# Designing a minibinder against a Meloidogyne DUF7083 protein

The target is a DUF7083 domain-containing protein from Meloidogyne, possibly a single domain of it.

Target sequence: MATFTAEQFQQLMQVLGANANNSAAASLASALDSRIGKFYYEPEAGQTFEVWYKRYSNFFLEEGKSLDDSAKVRLLVGKIGESEYATFSNAVLPSTPDQLKFKDAVCKLKDLFGDKRSLFV

Starting minibinder: SLSRAEKLKFARQYKAILILEEAMKKGELTEEERKEFLKWKRQNKANIKVFKAAYEEVMRELQ

All structures and binding outcomes described here are computed by a model, and none is measured.

## The second helix and the ends of the interface

What K39R/K49R produces in round 1 is essentially unaltered predicted binding. Binder position 39 makes no lasting contact with either side chain. Binder K49 rests against target S66, whereas the arginine also hydrogen-bonds to the backbone of target S66 and L67 and reaches D68. Binder R12, meanwhile, loses target V15. The starting design is retained.

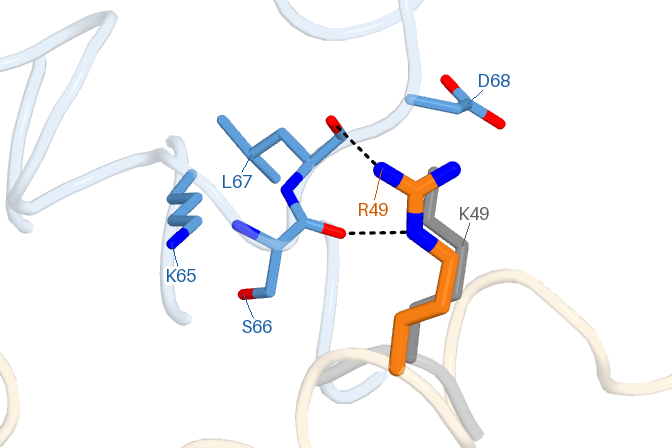
K49R beside target K65, S66, L67 and D68, with the old side chain in gray, the new one in orange and target residues in blue. The close-ups each come from a single predicted structure, whose polar contacts are dashed; the text counts only contacts that most of the models share.

In the A23L/W40F variant of round 2, the modelled interaction is preserved. Binder L23 meets target F4, as the alanine does. Binder F40 covers target M13 and L16 like the tryptophan and adds A18, while binder F37 loses target L16. The smaller ring appears sufficient for this hydrophobic patch, but neither substitution is kept.

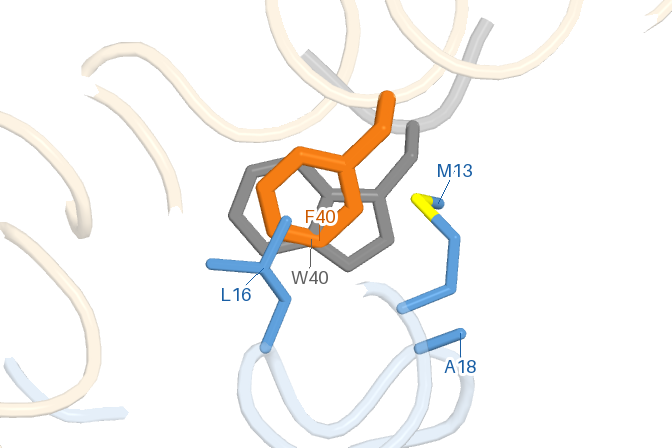
W40F with target M13, L16 and A18.

The predicted verdict on S1L/E33Y, in round 3, is unchanged binding. Binder S1 trades hydrogen bonds with target R35 and E63 for leucine contacts with A31, L32 and R35. Binder Y33 adds target A6 to the glutamate's contact with F9. Nearby, binder E28 gains a backbone hydrogen bond to target F4, but binder L29 and E36 lose target F9 and M13, respectively. Gains and losses may cancel, and the pair is set aside.

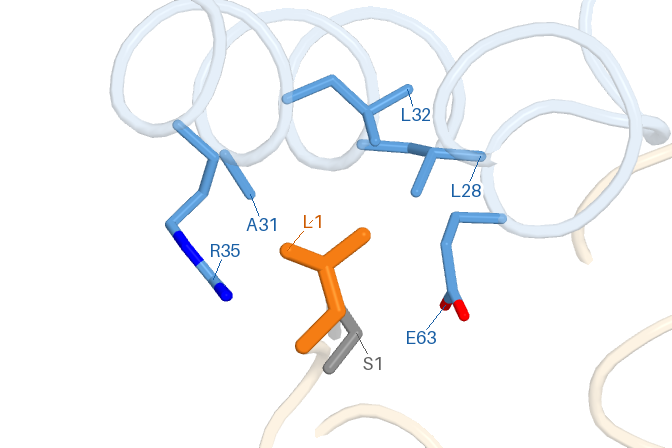
S1L with target L28, A31, L32, R35 and E63.

Round 4 tries A23L/K26R, and predicted binding holds steady. The leucine again finds only target F4, while binder position 26 goes from grazing target M1 to having no persistent partner. The starting design stays.

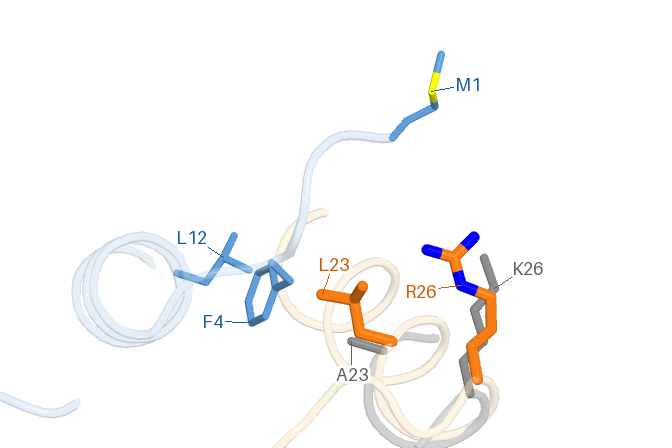
A23L and K26R near target M1, F4 and L12.

Under K9E/E36P, in round 5, computed binding is preserved. Binder position 9 merely shifts a faint contact from target N19 to A18. Binder E36 lies against target F9 and M13, which the proline only skims; binder F37 picks up target M13, and binder L29 loses target F9. Proline usually disturbs a helix, so the tolerance is notable, though the pair is not adopted.

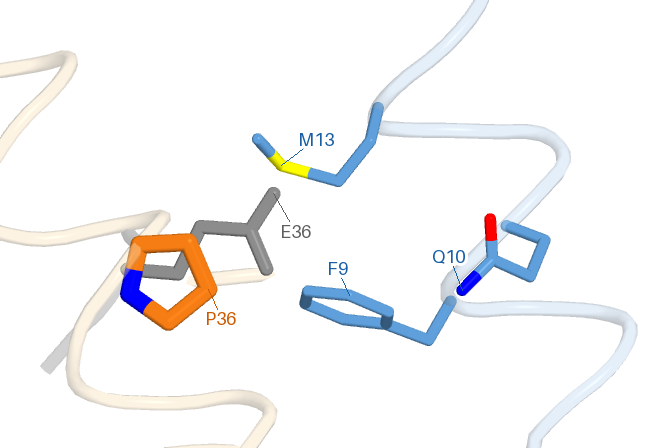
E36P with target F9, Q10 and M13.

What W40F/F51M produces in round 6 is much tighter predicted binding. Binder F40 keeps target M13 and L16. Binder F51 sits against target A24, whereas the methionine only brushes A24 and N19. Binder V50 gains target S66, but binder A16, F37 and N47 lose their contacts with target V15, L16 and the A24 backbone, respectively.

These contacts do not explain so large a gain. Since W40F appears in the neutral round 2, flexible M51 may help the helix settle, but it is never tested alone. This variant becomes the best design so far.

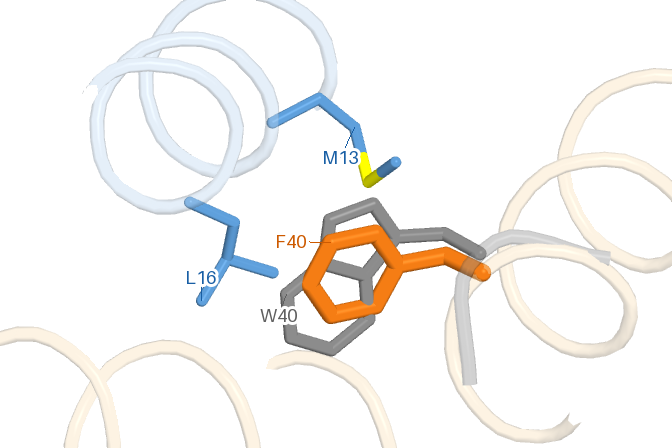
W40F against target M13 and L16.

In the A23L/K41M/K49R/A54V variant of round 7, the modelled interaction is strengthened. Binder R49 keeps the lysine's contact with target S66 and adds hydrogen bonds to the backbone of K65, S66 and L67, despite the like charge of target K72 nearby. Arginine suits such a loop because it can donate to several carbonyls. Binder L23 stays on target F4, binder A16 regains target V15, and binder positions 41 and 54 remain off the interface. A23L and K49R both appear in earlier neutral pairs, so the credit cannot be assigned. All four substitutions are carried forward.

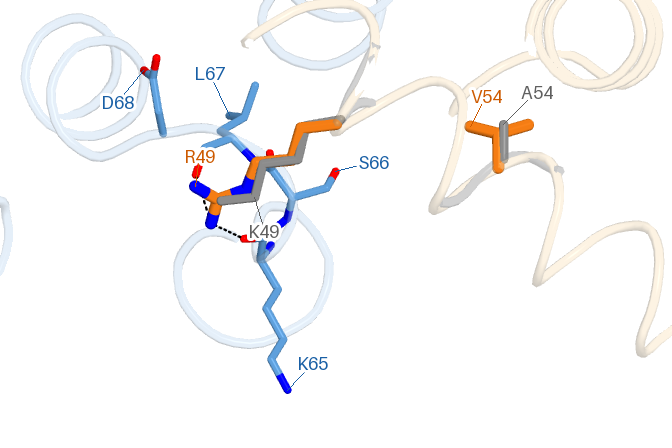
K49R and A54V, shown with target K65, S66, L67 and D68.

## The surface around target A24 and neighboring sites

The predicted verdict on A16Y/V50I, in round 8, is greatly reduced binding. Binder A16 fits against target V15 and L16; the tyrosine meets L12 and V15 instead, and binder Q13 loses its close fit to target V15. Binder I50 has the valine's partners, target A24, A25, L28 and S66, and binder L20 gains target F4. Both substitutions add bulk at occupied sites, so crowding is plausible. Neither is kept.

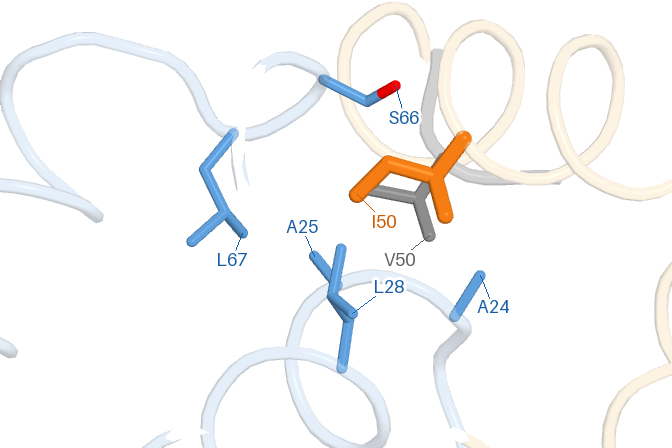
V50I among target A24, A25, L28, S66 and L67.

Round 9 tries F10Y/E28F/E33M/V50L, and predicted binding drops sharply. Binder F10 spans target S23, A24 and S27, but the tyrosine retains only A24. Binder L50 loses all the valine's contacts. Binder position 28 still only grazes target F4, while binder M33 adds target F4 and A6 to F9. Binder L2, N47 and R49 also lose target L28, the A25 backbone and the K65 backbone, respectively. The region around position 50 seems to loosen, and the variant is discarded.

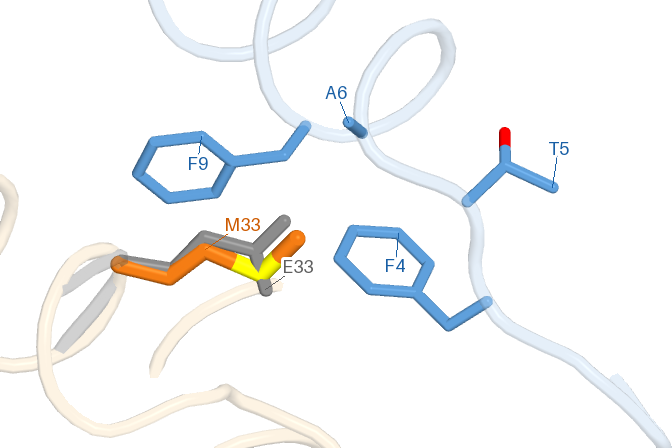
E33M with target F4, T5, A6 and F9, the old binder laid onto the new pose.

Under F10Y/A46L, in round 10, computed binding is severely impaired. Binder Y10 keeps the phenylalanine's contacts with target S23, A24 and S27 and adds a hydrogen bond to S27. Binder A46 just reaches target A25 and D68, whereas the leucine presses against both and against L67. Added contacts do not account for the loss, although burying a hydroxyl or shielding charged D68 from water could be costly. The round 7 design stands.

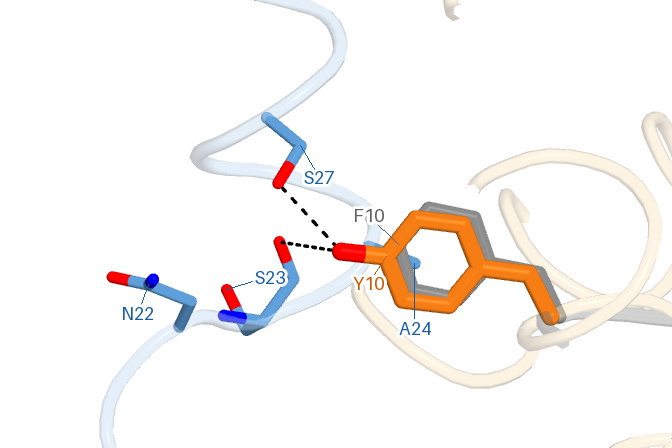
F10Y beside target N22, S23, A24 and S27.

What F10T/N47F produces in round 11 is far weaker predicted binding. The model cannot place this variant reliably, so its contacts are unknown. Threonine removes the ring that covers target S23, A24 and S27. Binder N47 touches target S23 and hydrogen-bonds to the A25 backbone, a bond a phenylalanine side chain cannot make. Either change could undermine this site, and both are dropped.

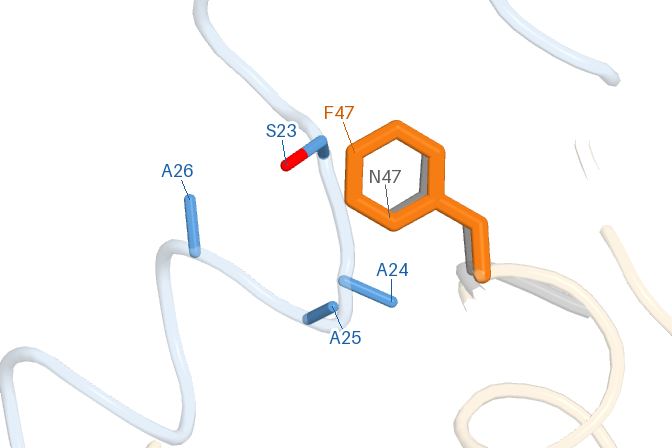
N47F laid onto the earlier design's pose, with target S23, A24, A25 and A26.

In the E33R/A46V variant of round 12, the modelled interaction is greatly weakened. Binder R33 keeps target F9 and adds A6. Binder V46 bears on target D68 and gives up the alanine's faint contact with A25. As in round 10, a larger hydrophobic group meets the aspartate, which suggests that position 46 should stay small, though the charge reversal at 33 may also contribute. Neither substitution is retained.

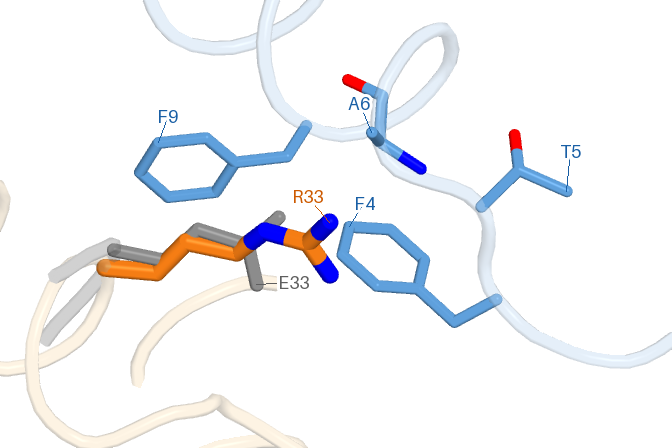
E33R with target F4, T5, A6 and F9.

## The first helix, its rim and the flanking contacts

The predicted verdict on E6M/K15L, in round 13, is improved binding. Binder position 6 only brushes target S27 before and after, and binder position 15 has no regular partner in either form. The contacts leave the gain unexplained; methionine and leucine both favor helices and might stabilize the binder's first one. This variant becomes the best design so far.

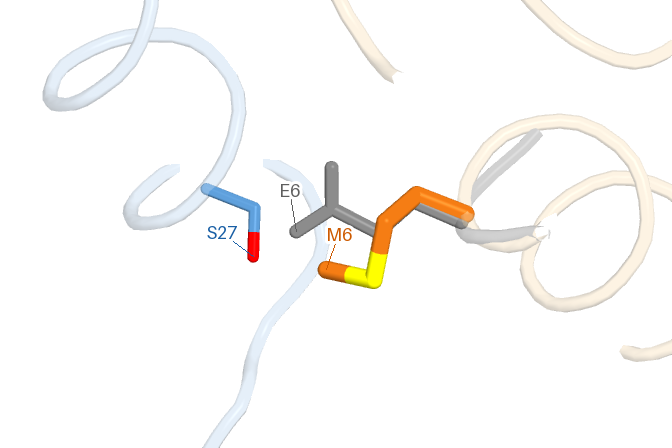
E6M near target S27.

Round 14 tries R12K/E33Q, and predicted binding holds steady. Binder K12 rests on target V15, which the arginine only skims. Binder Q33 meets target F9 just as the glutamate does, suggesting that this contact needs no negative charge. The pair is not carried forward.

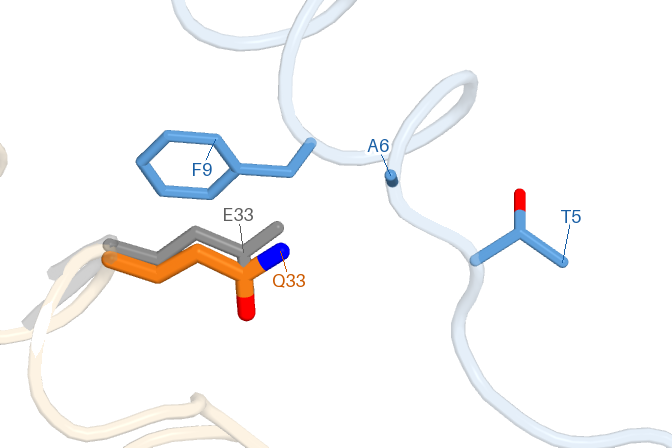
E33Q with target T5, A6 and F9.

Under L2M/K9F/L20Q/F40Y, in round 15, computed binding is heavily impaired, and no dependable arrangement of the complex emerges. Beforehand, binder L2 contacts target S27 and L28, and binder K9 grazes target N22. Binder L20 meets target F9 and L12, and binder F40 covers target M13 and L16. Bringing an amide and a hydroxyl to that hydrophobic face is a likely cause, though no substitution is isolated. The round 13 design stays.

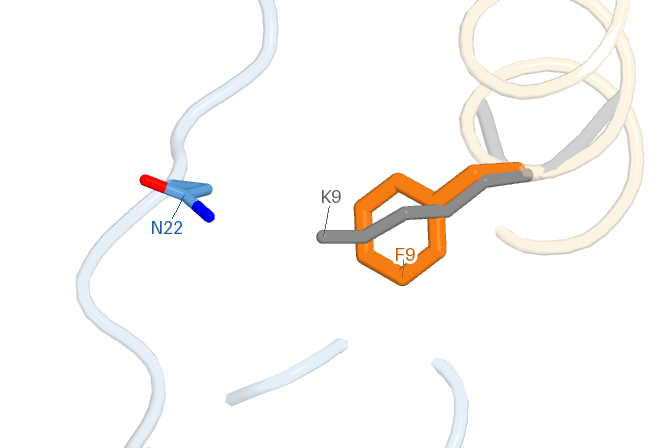
K9F laid onto the earlier design's pose, near target N22.

What E33I/N47T produces in round 16 is much weaker predicted binding. Binder I33 adds target F4 to F9. Binder N47 hydrogen-bonds to target S23 and the A25 backbone, whereas the shorter threonine bonds to the backbone of A24 and A25 and misses S23. Binder L20 gains target F4, but binder L29 loses target F9 and binder R49 loses the target L67 backbone. Asparagine's reach may matter, and both β-branched replacements suit a helix poorly. The variant is discarded.

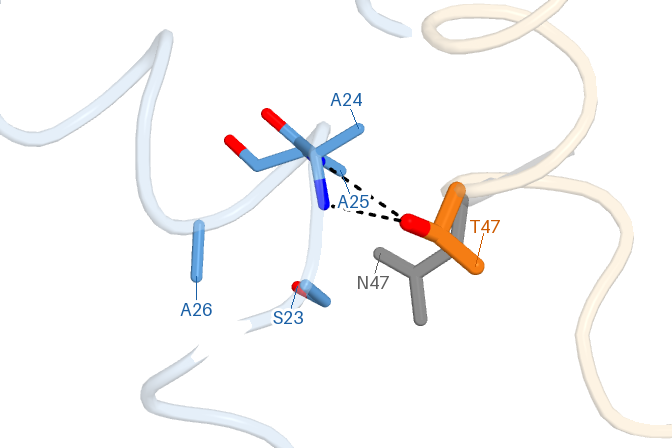
N47T with target S23, A24, A25 and A26.

In the F10H/L20H/E36L/R49E variant of round 17, the modelled interaction is severely weakened, and its geometry is too uncertain to interpret. Polar histidines replace the binder's ring over target S23, A24 and S27 and its leucine against target F9 and L12. Binder E36, beside target F9 and M13, becomes more hydrophobic. Glutamate cannot donate the hydrogen bonds that binder R49 makes to the backbone of target K65, S66 and L67. Several anchors are probably compromised together, and nothing is kept.

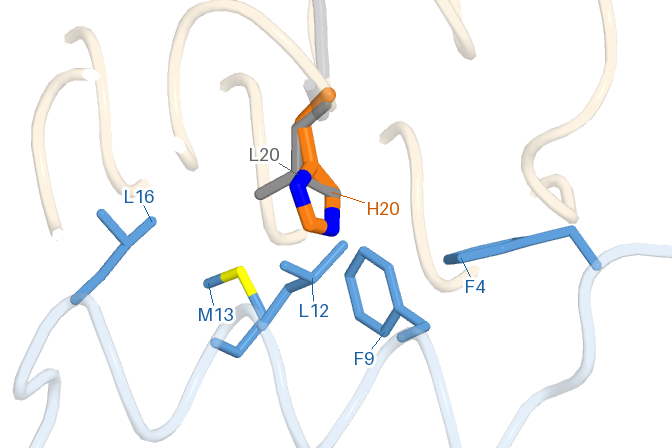
L20H laid onto the earlier design's pose, with target F4, F9, L12, M13 and L16.

The predicted verdict on S1Q/L23G/L29M/A53L, in round 18, is greatly reduced binding. Binder S1 contacts target A31 and hydrogen-bonds to E63, while the glutamine only grazes A31 and R35. Binder G23 nearly lets go of target F4, binder M29 retains target F4 and F9, and binder position 53 still just skims target S66. Binder I19 and L20 gain target L12 and F4, respectively, but binder L2 loses target L28 and binder R49 the target L67 backbone. Glycine may also destabilize the helix, though its share is unknown. These substitutions are dropped.

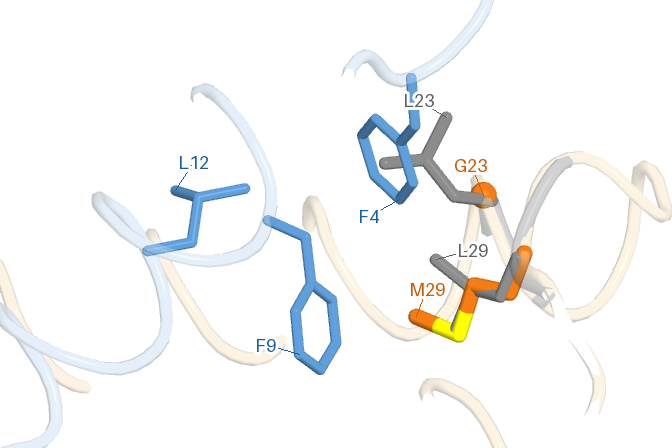
L29M and L23G with target F4, F9 and L12.

## The interface as a whole

The best design overall comes from round 13 and carries E6M/K15L/A23L/W40F/K41M/K49R/F51M/A54V. It is predicted to bind far better than the starting design, with a confidently modelled interface.

Final minibinder: SLSRAMKLKFARQYLAILILEELMKKGELTEEERKEFLKFMRQNKANIRVMKAVYEEVMRELQ

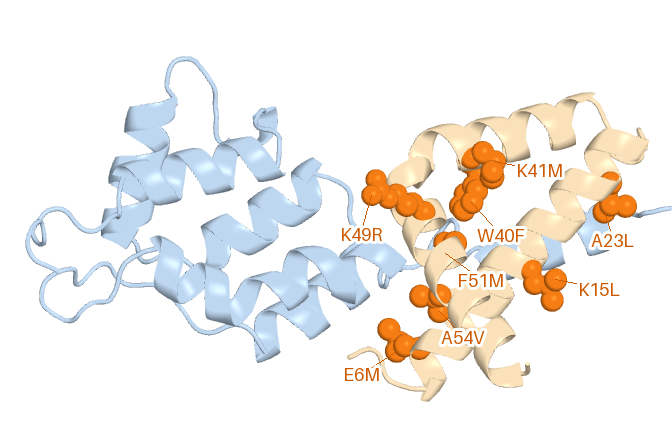
The whole final complex, with the target in pale blue, the binder in pale orange and the side chains that differ from the start as orange spheres.

The predictions favor nonpolar cover for the target's F4, F9, L12, M13, V15 and L16. The binder supplies it through A16, I17, L20, L23, L29 and F40, with Q13 hydrogen-bonding to the target V15 backbone and E33 and E36 along the edge. Alanine also serves at 23, and positions 33 and 36 accept some variety.

From target S23 to L28, the predictions favor a close fit: phenylalanine at binder position 10, asparagine at 47 for hydrogen bonds, and a compact valine at 50, with L2 alongside. Binder R49 donates to the backbone of the target's K65 to L67 loop, and binder S1 bonds to target E63. Methionine at 6, 41 and 51, leucine at 15 and valine at 54 accompany the predicted gains despite little or no target contact.

Because substitutions always come in groups, the cautions remain inferences. The predictions disfavor variants with extra bulk at binder positions 16, 46 or 50, polar residues at 20, glycine at 23, glutamate at 49, or replacements for F10 and N47. Additional contacts alone are a poor guide to predicted binding against this target.